Mutating a minibinder against a DNA packaging protein

The target is a DNA packaging protein, with this sequence: MTAFLEVDAELKRTLGFLPDDESLDPQSSARMDSILKAAELYVQNAIGKNDKFYQSDEIKPLYKLACFAITANWFNHPSSAPSSTTAMSLIGQMRGSFDLYESEDQKNGSTSECGSTKPSN

The starting binder is: QSFPYVHFSEKTLPFLVRLFKELKAESVKKFMEENKGASEDEFVRKARKFMQENSDNDDIQQLMVIVRFIFLTNKEFFLRLLRAL

Structure prediction before any mutation:
């Protein structure tokens, strides 16, 4: 699975850290990076593997919002499972779009290898 | 000045409106109204305090992450969302 997001100033400010905030030391930044990677794995496992899908203009912002919500929950609540109603709702929306995207891709994207379970070439 | 690298699709707005209604997020809406004119750093500081004051409310925590992100990355969409709520 491919990581599409990075811990940057945008994420840090979304989590409530200012540029000169002393509470964001190198160890906290490393923990945030690990949590973000875990959030990306969680979301992609819940929806499905398809790198092009997550990079599409329609999906990328929803994917980013879901990952950031999970990261914030995990970062601020290390002892609880990520329980984000917003993240779960965004995953559900993306799952519906993913099913449609996979259906359209099979019809459209290649020479239509129906009747065979052959992997891509 | 133009939209930053984060573009929100037309589907995102009604989804967020529905989510706010389902979570009964009136205090988040009030926070958005009170702070819509703040600078980015001011918004971050005020949001952090608001979230600390509501630390046992998961709905507020979840929505405030989204609201803060939208404010920081697409202020025009933030205002559009607030108007729709």
């Amino acid at each position: 699975m491919t990581a599409f997001l990075e811990v940057d100033a945008e994420l840090k400010r979304t989590l409530g850290f200012l540029p000169d905030d002393e509470s964001l030391d190198p160890q906290s930044s490393a923990r945030m990076d690990s949590i973000l990677k875990a959030a990306e794995l969680y979301v992609q496992n819940a929806i499905g593997k398809n790198d092009k899908f997550y990079q599409s203009d329609e999906i990328k912002p929803l994917y980013k919002l879901a990952c950031f919500a999970i990261t914030a929950n995990w970062f601020n609540h290390p002892s609880s499972a990520p329980s984000s109603t917003t993240a779960m709702s965004l995953i559900g929306q993306m799952r519906g779009s993913f099913d449609l995207y996979e259906s359209e891709d099979q019809k459209n994207g290649s020479t239509s290898e129906c009747g065979s379970t052959k992997p891509s070439n | 000045q133009s939209f930053p690298y984060v573009h929100f699709s037309e589907k995102t707005l009604p989804f967020l409106v529905r989510l706010f209604k389902e979570l009964k997020a009136e205090s988040v809406k009030k926070f958005m109204e009170e702070n819509k004119g703040a600078s980015e750093d001011e918004f971050v500081r005020k949001a952090r305090k608001f979230m600390q004051e509501n630390s046992d409310n998961d709905d507020i925590q979840q929505l405030m992450v989204i609201v803060r992100f939208i404010f920081l990355t697409n202020k025009e969409f933030f205002l559009r969302l607030l108007r729709a709520l």

All structures and binding outcomes here are computed predictions, and none has been measured in an experiment.

The Q62D+F69L mutant is predicted to be roughly affinity-neutral. In the starting binder, Gln62 rests against target Ser84 and Thr86, and Phe69 against target Glu10, Lys64, Leu65 and Phe68. The mutant cannot be placed reliably, so contacts do not explain the tie. The starting binder remains the template, the design to which mutations are added.

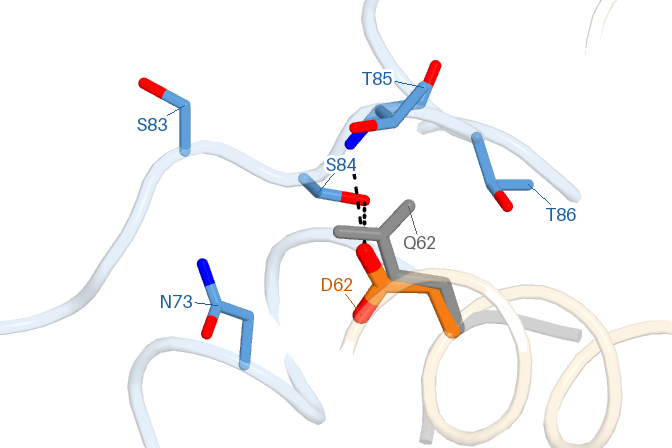
Q62D near target Asn73, Ser84 and Thr86, with the old side chain gray, the new one orange and target residues blue. In every panel, a dashed line is a polar contact in that particular model; the discussion ignores those that don't recur across predictions.

L19N+V65G is expected to leave the binder holding the target less tightly. Binder Leu19 touches target Thr86, and binder Val65 touches target Ala72. The mutant's position is uncertain, but both mutations remove hydrophobic surface, and glycine may also loosen helix 4. The template stays.

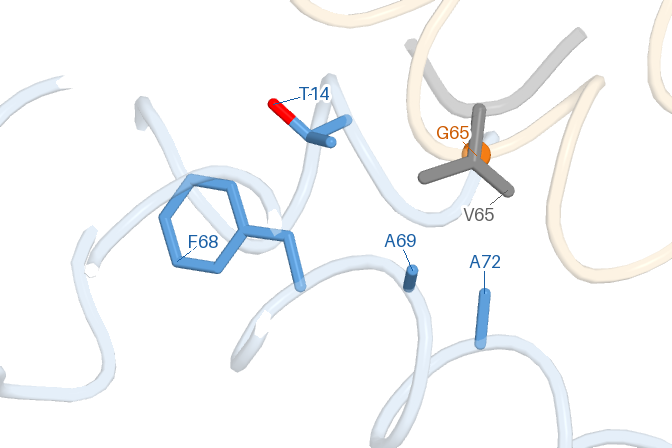
V65G beside target Thr14, Phe68, Ala69 and Ala72.

Following R68N+F69L, the binder is predicted to bind far more strongly. On helix 4, Asn68 keeps arginine's hydrogen bond to the target Thr14 backbone but leaves target Leu15, while Leu69 keeps phenylalanine's partners except target Phe68. Elsewhere, binder Arg48 gains packing against target Gly16 and Phe17, and the binder's Ser55 backbone bonds to target His77. The smaller side chains may let the whole binder settle differently. This mutant becomes the template.

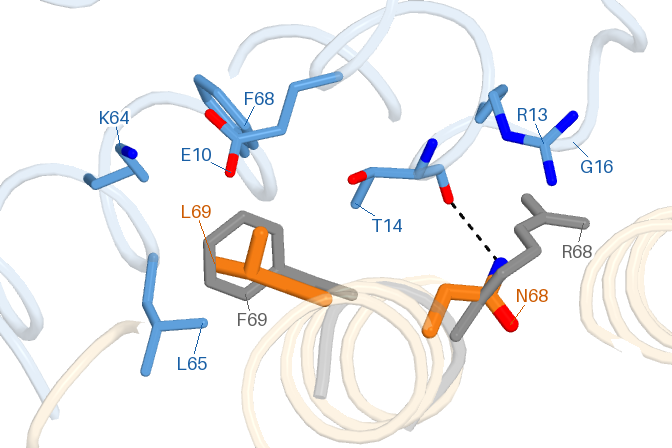
R68N+F69L among target Glu10, Thr14, Lys64, Leu65 and Phe68.

Q61E+L69F+I70L far outperforms the template in modelled binding. Binder Gln61 only grazes target Asn76 and His77, whereas Glu61 hydrogen-bonds to both, plausibly because a carboxylate is a stronger acceptor. The restored Phe69 trades target Lys64 for Thr14 and Phe68, and binder position 70 makes no lasting contact either way. Their separate effects are unknown, and all three mutations carry forward.

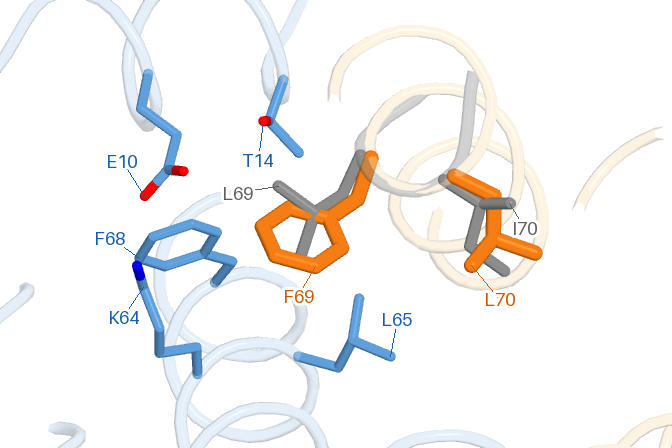
L69F+I70L with target Glu10, Thr14, Leu65 and Phe68.

The prediction for Q62E+V65I is little change in affinity. Binder Glu62 keeps a hydrogen bond to target Ser84 and exchanges one to the Ala87 backbone for one to Asn73. Binder Ile65 extends valine's contacts with target Phe68 and Ala69 to Thr14, Leu15 and Ala72. Touching more residues brings no evident benefit, and the template stays.

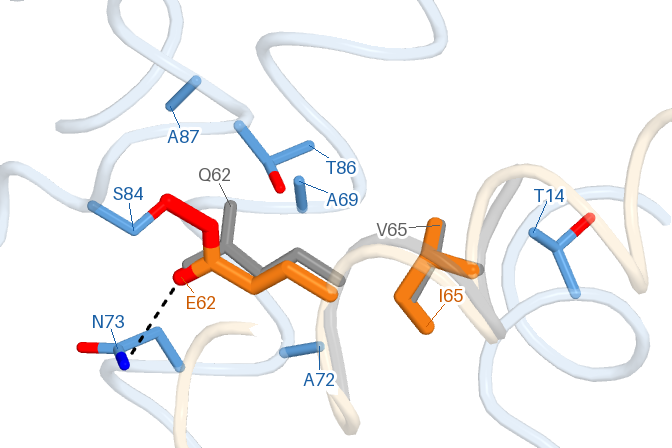
Q62E+V65I near target Thr14, Ala69, Asn73 and Ser84.

In the modelled complex, D41Y+N68V enhances affinity. On binder helix 3, Tyr41 gives up aspartate's salt bridge to target Arg13, stays against Leu18 and hydrogen-bonds to Asp20. Binder Val68 still touches target Thr14, without the backbone hydrogen bond. The ring may cover the leucine better, and valine may suit threonine's methyl group. Both mutations join the template.

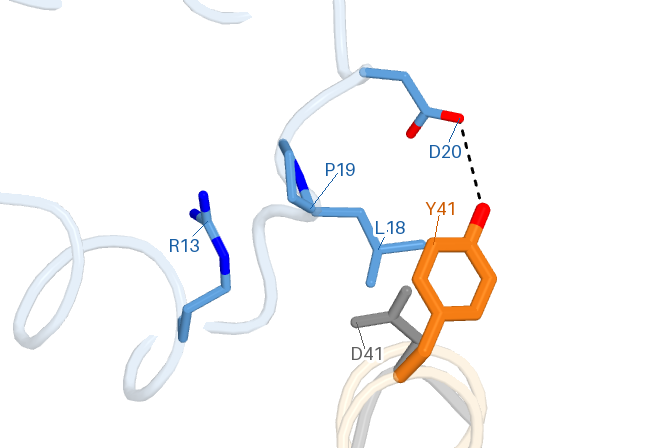
D41Y beside target Arg13, Leu18 and Asp20.

K11R+Q62E is expected to leave binding about as tight. Binder Lys11 has no stable partner in the template, while Arg11 forms a salt bridge with target Glu58. Binder Glu62 adds a hydrogen bond to target Asn73. These polar gains may only repay the cost of shedding water, and neither mutation is kept.

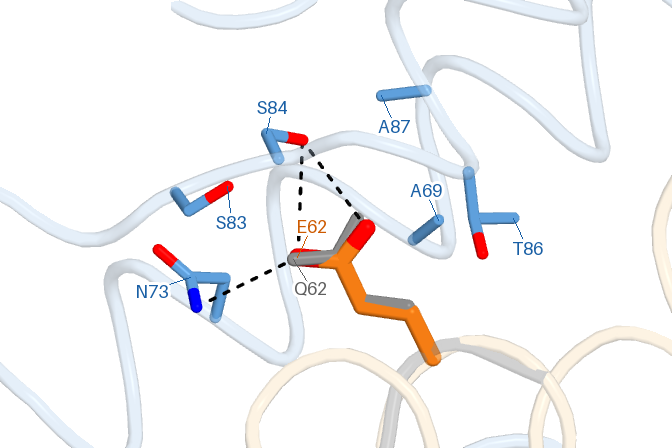
Q62E with target Ala69, Asn73, Ser84 and Thr86.

Following F15S+E61S+V68Y, predicted binding is far weaker. Phe15, on binder helix 1, lies against target Ser89, Leu90 and Gln93; serine instead touches Leu62 and hydrogen-bonds to Gln93. Binder Ser61 loses the bonds to target Asn76 and His77, while Tyr68 adds contact with target Arg13. Binder Phe3 also shifts to a different patch. The lost packing and bonds probably outweigh the gains, and the template stays.

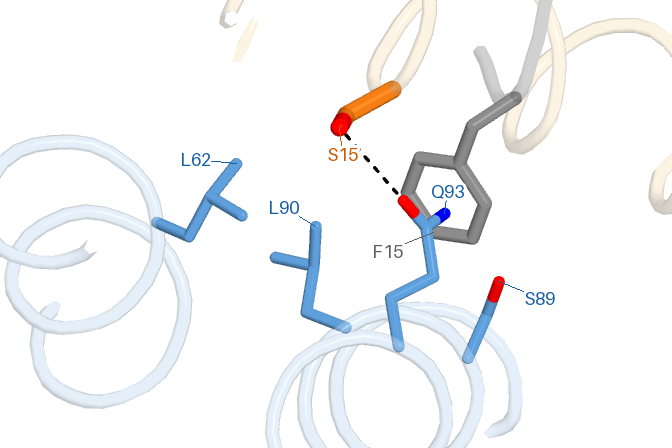
F15S near target Leu62, Ser89, Leu90 and Gln93.

Q62N+F69K falls far below the template in computed binding and is dropped. No dependable arrangement emerges for it. Asparagine may be too short to reproduce binder Gln62's bond to target Ser84, and lysine puts a charge where binder Phe69 meets the target's hydrophobic Leu65 and Phe68.

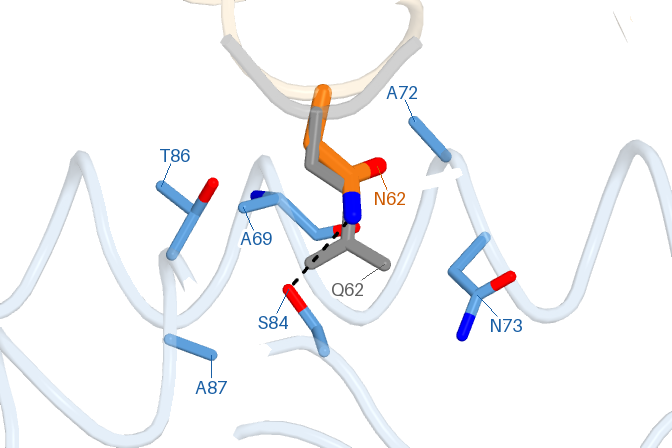
Q62N among target Ala69, Asn73, Ser84 and Thr86.

The prediction for R48V+E61D+I66V is a large loss of affinity, so the template stays. Binder Arg48 forms a salt bridge with target Asp21, Glu61 bonds to target Asn76 and His77, and Ile66 sits against target Leu65 and Thr86. Each replacement is shorter and may fail to reach, though the mutant's contacts are unresolved.

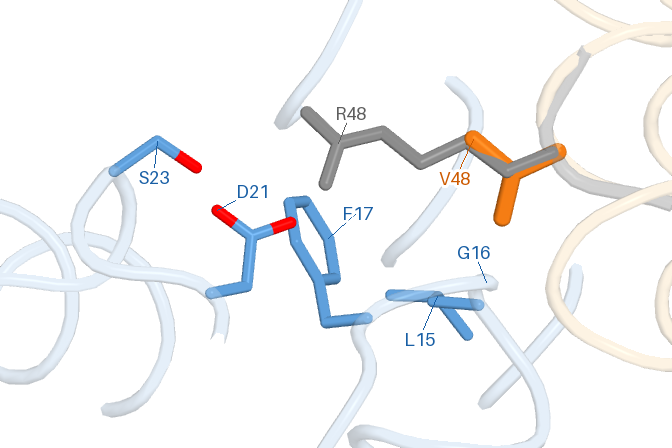
R48V laid onto the template's pose, with target Gly16, Phe17 and Asp21.

The F3Y+L23M mutant is modelled as about affinity-neutral and is not kept. In a binder loop, Tyr3 touches target Ala9, Glu10 and Arg13 as phenylalanine does, and binder Met23 takes leucine's place against target Thr85. Similar side chains with the same partners fit the tie.

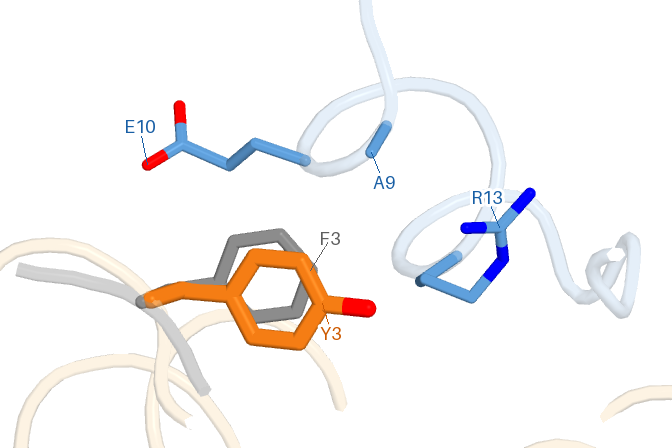
F3Y beside target Ala9, Glu10 and Arg13.

Y41D+E61Q is expected to leave the binder holding on far less tightly. Binder Asp41 regains the salt bridge to target Arg13 but loses Asp20, and binder Gln61 bonds to target Asn76 but not His77. Binder Asp58 also loses its bond to target Asn73. This double reversion supports keeping Tyr41 and Glu61, without showing which matters more.

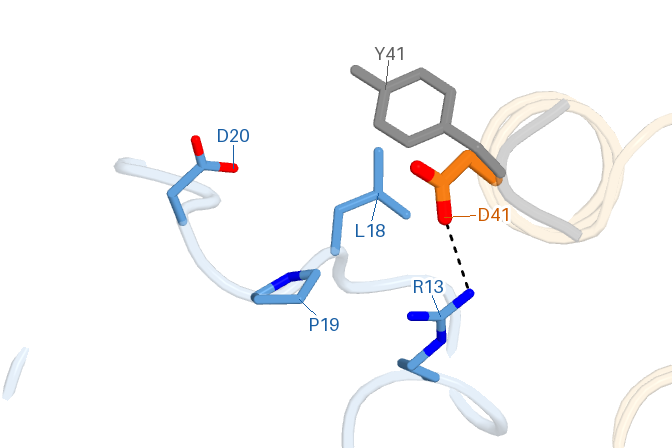
Y41D with target Arg13, Leu18 and Asp20.

Following V44S+Q62V, the binder is predicted to bind much more weakly. Binder Val44 nestles against target Arg13, Gly16 and Leu18, which serine hardly reaches. Binder Val62 retains target Ala69 and Thr86 but cannot hydrogen-bond to Ser84. New contacts from binder Asp59 to target Thr85 and Thr86 apparently fail to compensate, and the template stays.

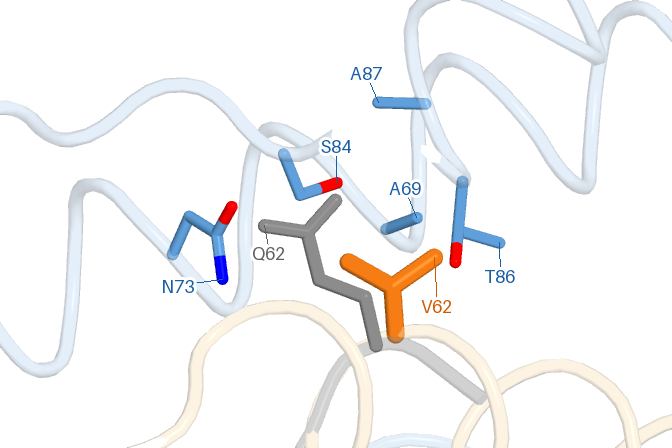
Q62V near target Ala69, Ser84 and Thr86.

R45L+D59L greatly underperforms the template in predicted binding and is set aside. Binder Arg45 leans on target Leu18, and binder Asp59 bonds to the target Thr85 backbone. A leucine side chain cannot make that bond, which may contribute, although the mutant's placement is unclear.

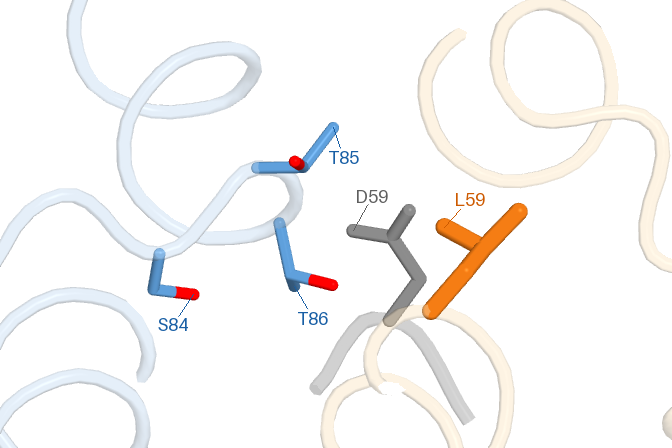
D59L beside target Ser84, Thr85 and Thr86.

For F3I+K11A, computed affinity is about unchanged, and the template stays. Binder Ile3 retains target Ala9, Glu10 and Arg13, suggesting that this patch does not require a ring. Neither lysine nor alanine at binder position 11 engages the target consistently.

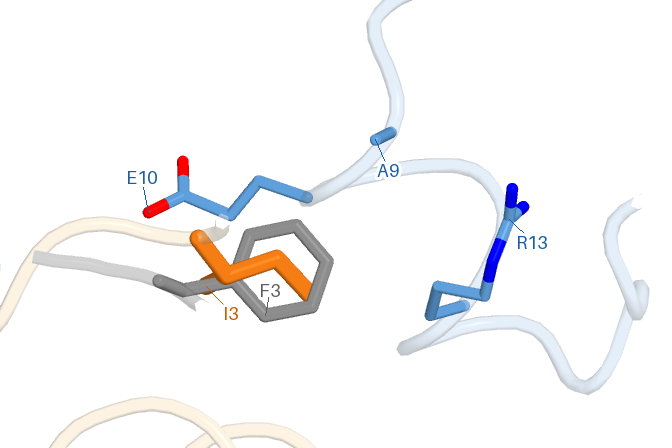
F3I with target Ala9, Glu10 and Arg13.

E61A+F69L+T73F is predicted to reduce affinity sharply and is discarded. Alanine removes binder Glu61's hydrogen-bonding group, leucine replaces the ring facing target Phe68, and phenylalanine adds bulk where binder Thr73 just brushes target Glu10. The new contacts cannot be trusted, and since Leu69 also appears in an improved mutant, it cannot simply be blamed.

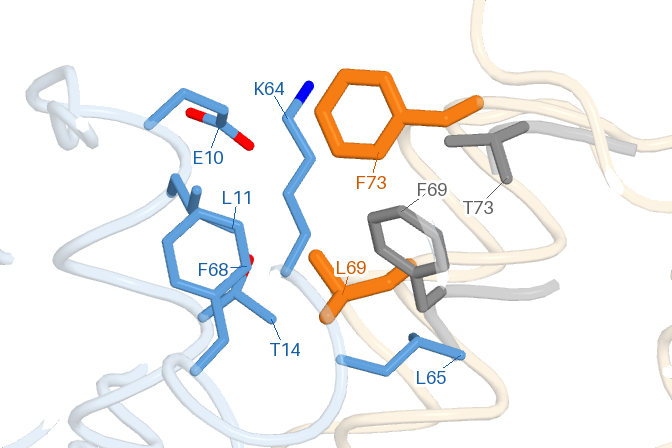
F69L+T73F among target Glu10, Thr14, Leu65 and Phe68.

Y41H+Q62R is expected to loosen binding. Binder His41 keeps target Leu18 but loses the bond to Asp20. Binder Arg62 bonds to target Asn73 instead of Ser84, while binder Asp58 loses its own bond to that asparagine, perhaps through competition. The template stays.

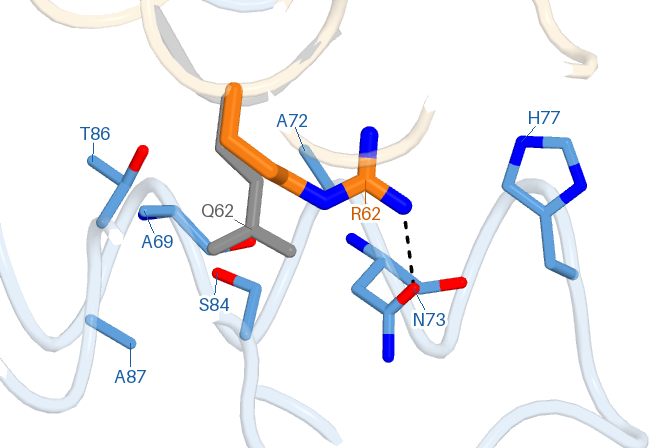
Q62R near target Ala69, Asn73, Ser84 and Thr86.

Following V44W+V65L+V68Y, modelled binding is far weaker, and the mutant is dropped. Binder Val44 fits against target Arg13, Gly16 and Leu18, Val65 against target Phe68 and Ala69, and Val68 against target Thr14. Enlarging all three may crowd the interface, but there is no reliable structure to confirm it.

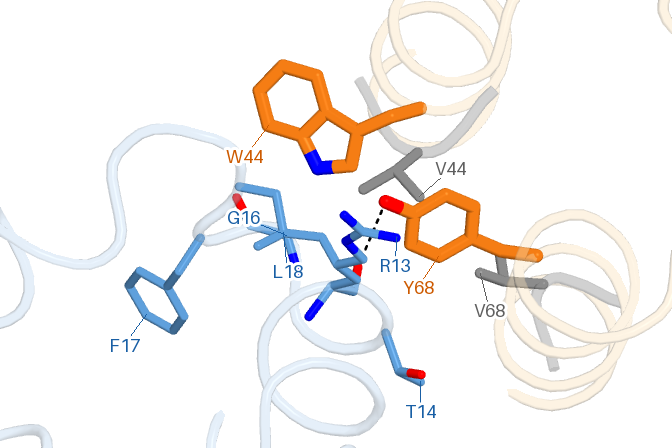
V44W+V68Y with target Arg13, Thr14, Gly16 and Leu18.

The best design overall carries D41Y+Q61E+R68V+I70L. Its interface is confidently modelled, and it is predicted to bind far better than the starting binder.

Its sequence is: QSFPYVHFSEKTLPFLVRLFKELKAESVKKFMEENKGASEYEFVRKARKFMQENSDNDDIEQLMVIVVFLFLTNKEFFLRLLRAL

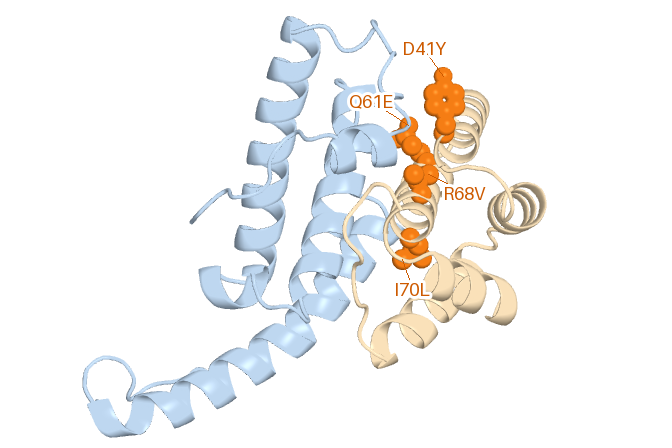
The final complex, with the target pale blue, the binder pale orange and the side chains that differ from the start as orange spheres.

Against this target, the predictions favor a binder whose helix 4 combines hydrogen bonds with compact hydrophobic packing. Its polar side uses Glu61 for target Asn76 and His77, glutamine or glutamate at 62 for target Ser84, and Asp58 and Asp59 for target Asn73 and the Thr85 backbone. Its hydrophobic side sets Val65, Ile66, Val68 and Phe69 against the target surface around Thr14, Leu65 and Phe68. On helix 3, the favored Tyr41, Val44, Arg45 and Arg48 cover the target loop from Gly16 to Asp21, while Phe15 and Leu19 on helix 1 supply nonpolar contact with target Leu90 and Thr86. Binder positions 3, 11 and 23 appear more tolerant.

The predictions disfavor mutants that shorten or neutralize binder Glu61, put small or polar residues at the hydrophobic contacts, or enlarge several interface valines together. Because the mutations come in combinations, each preference at a single position remains an inference.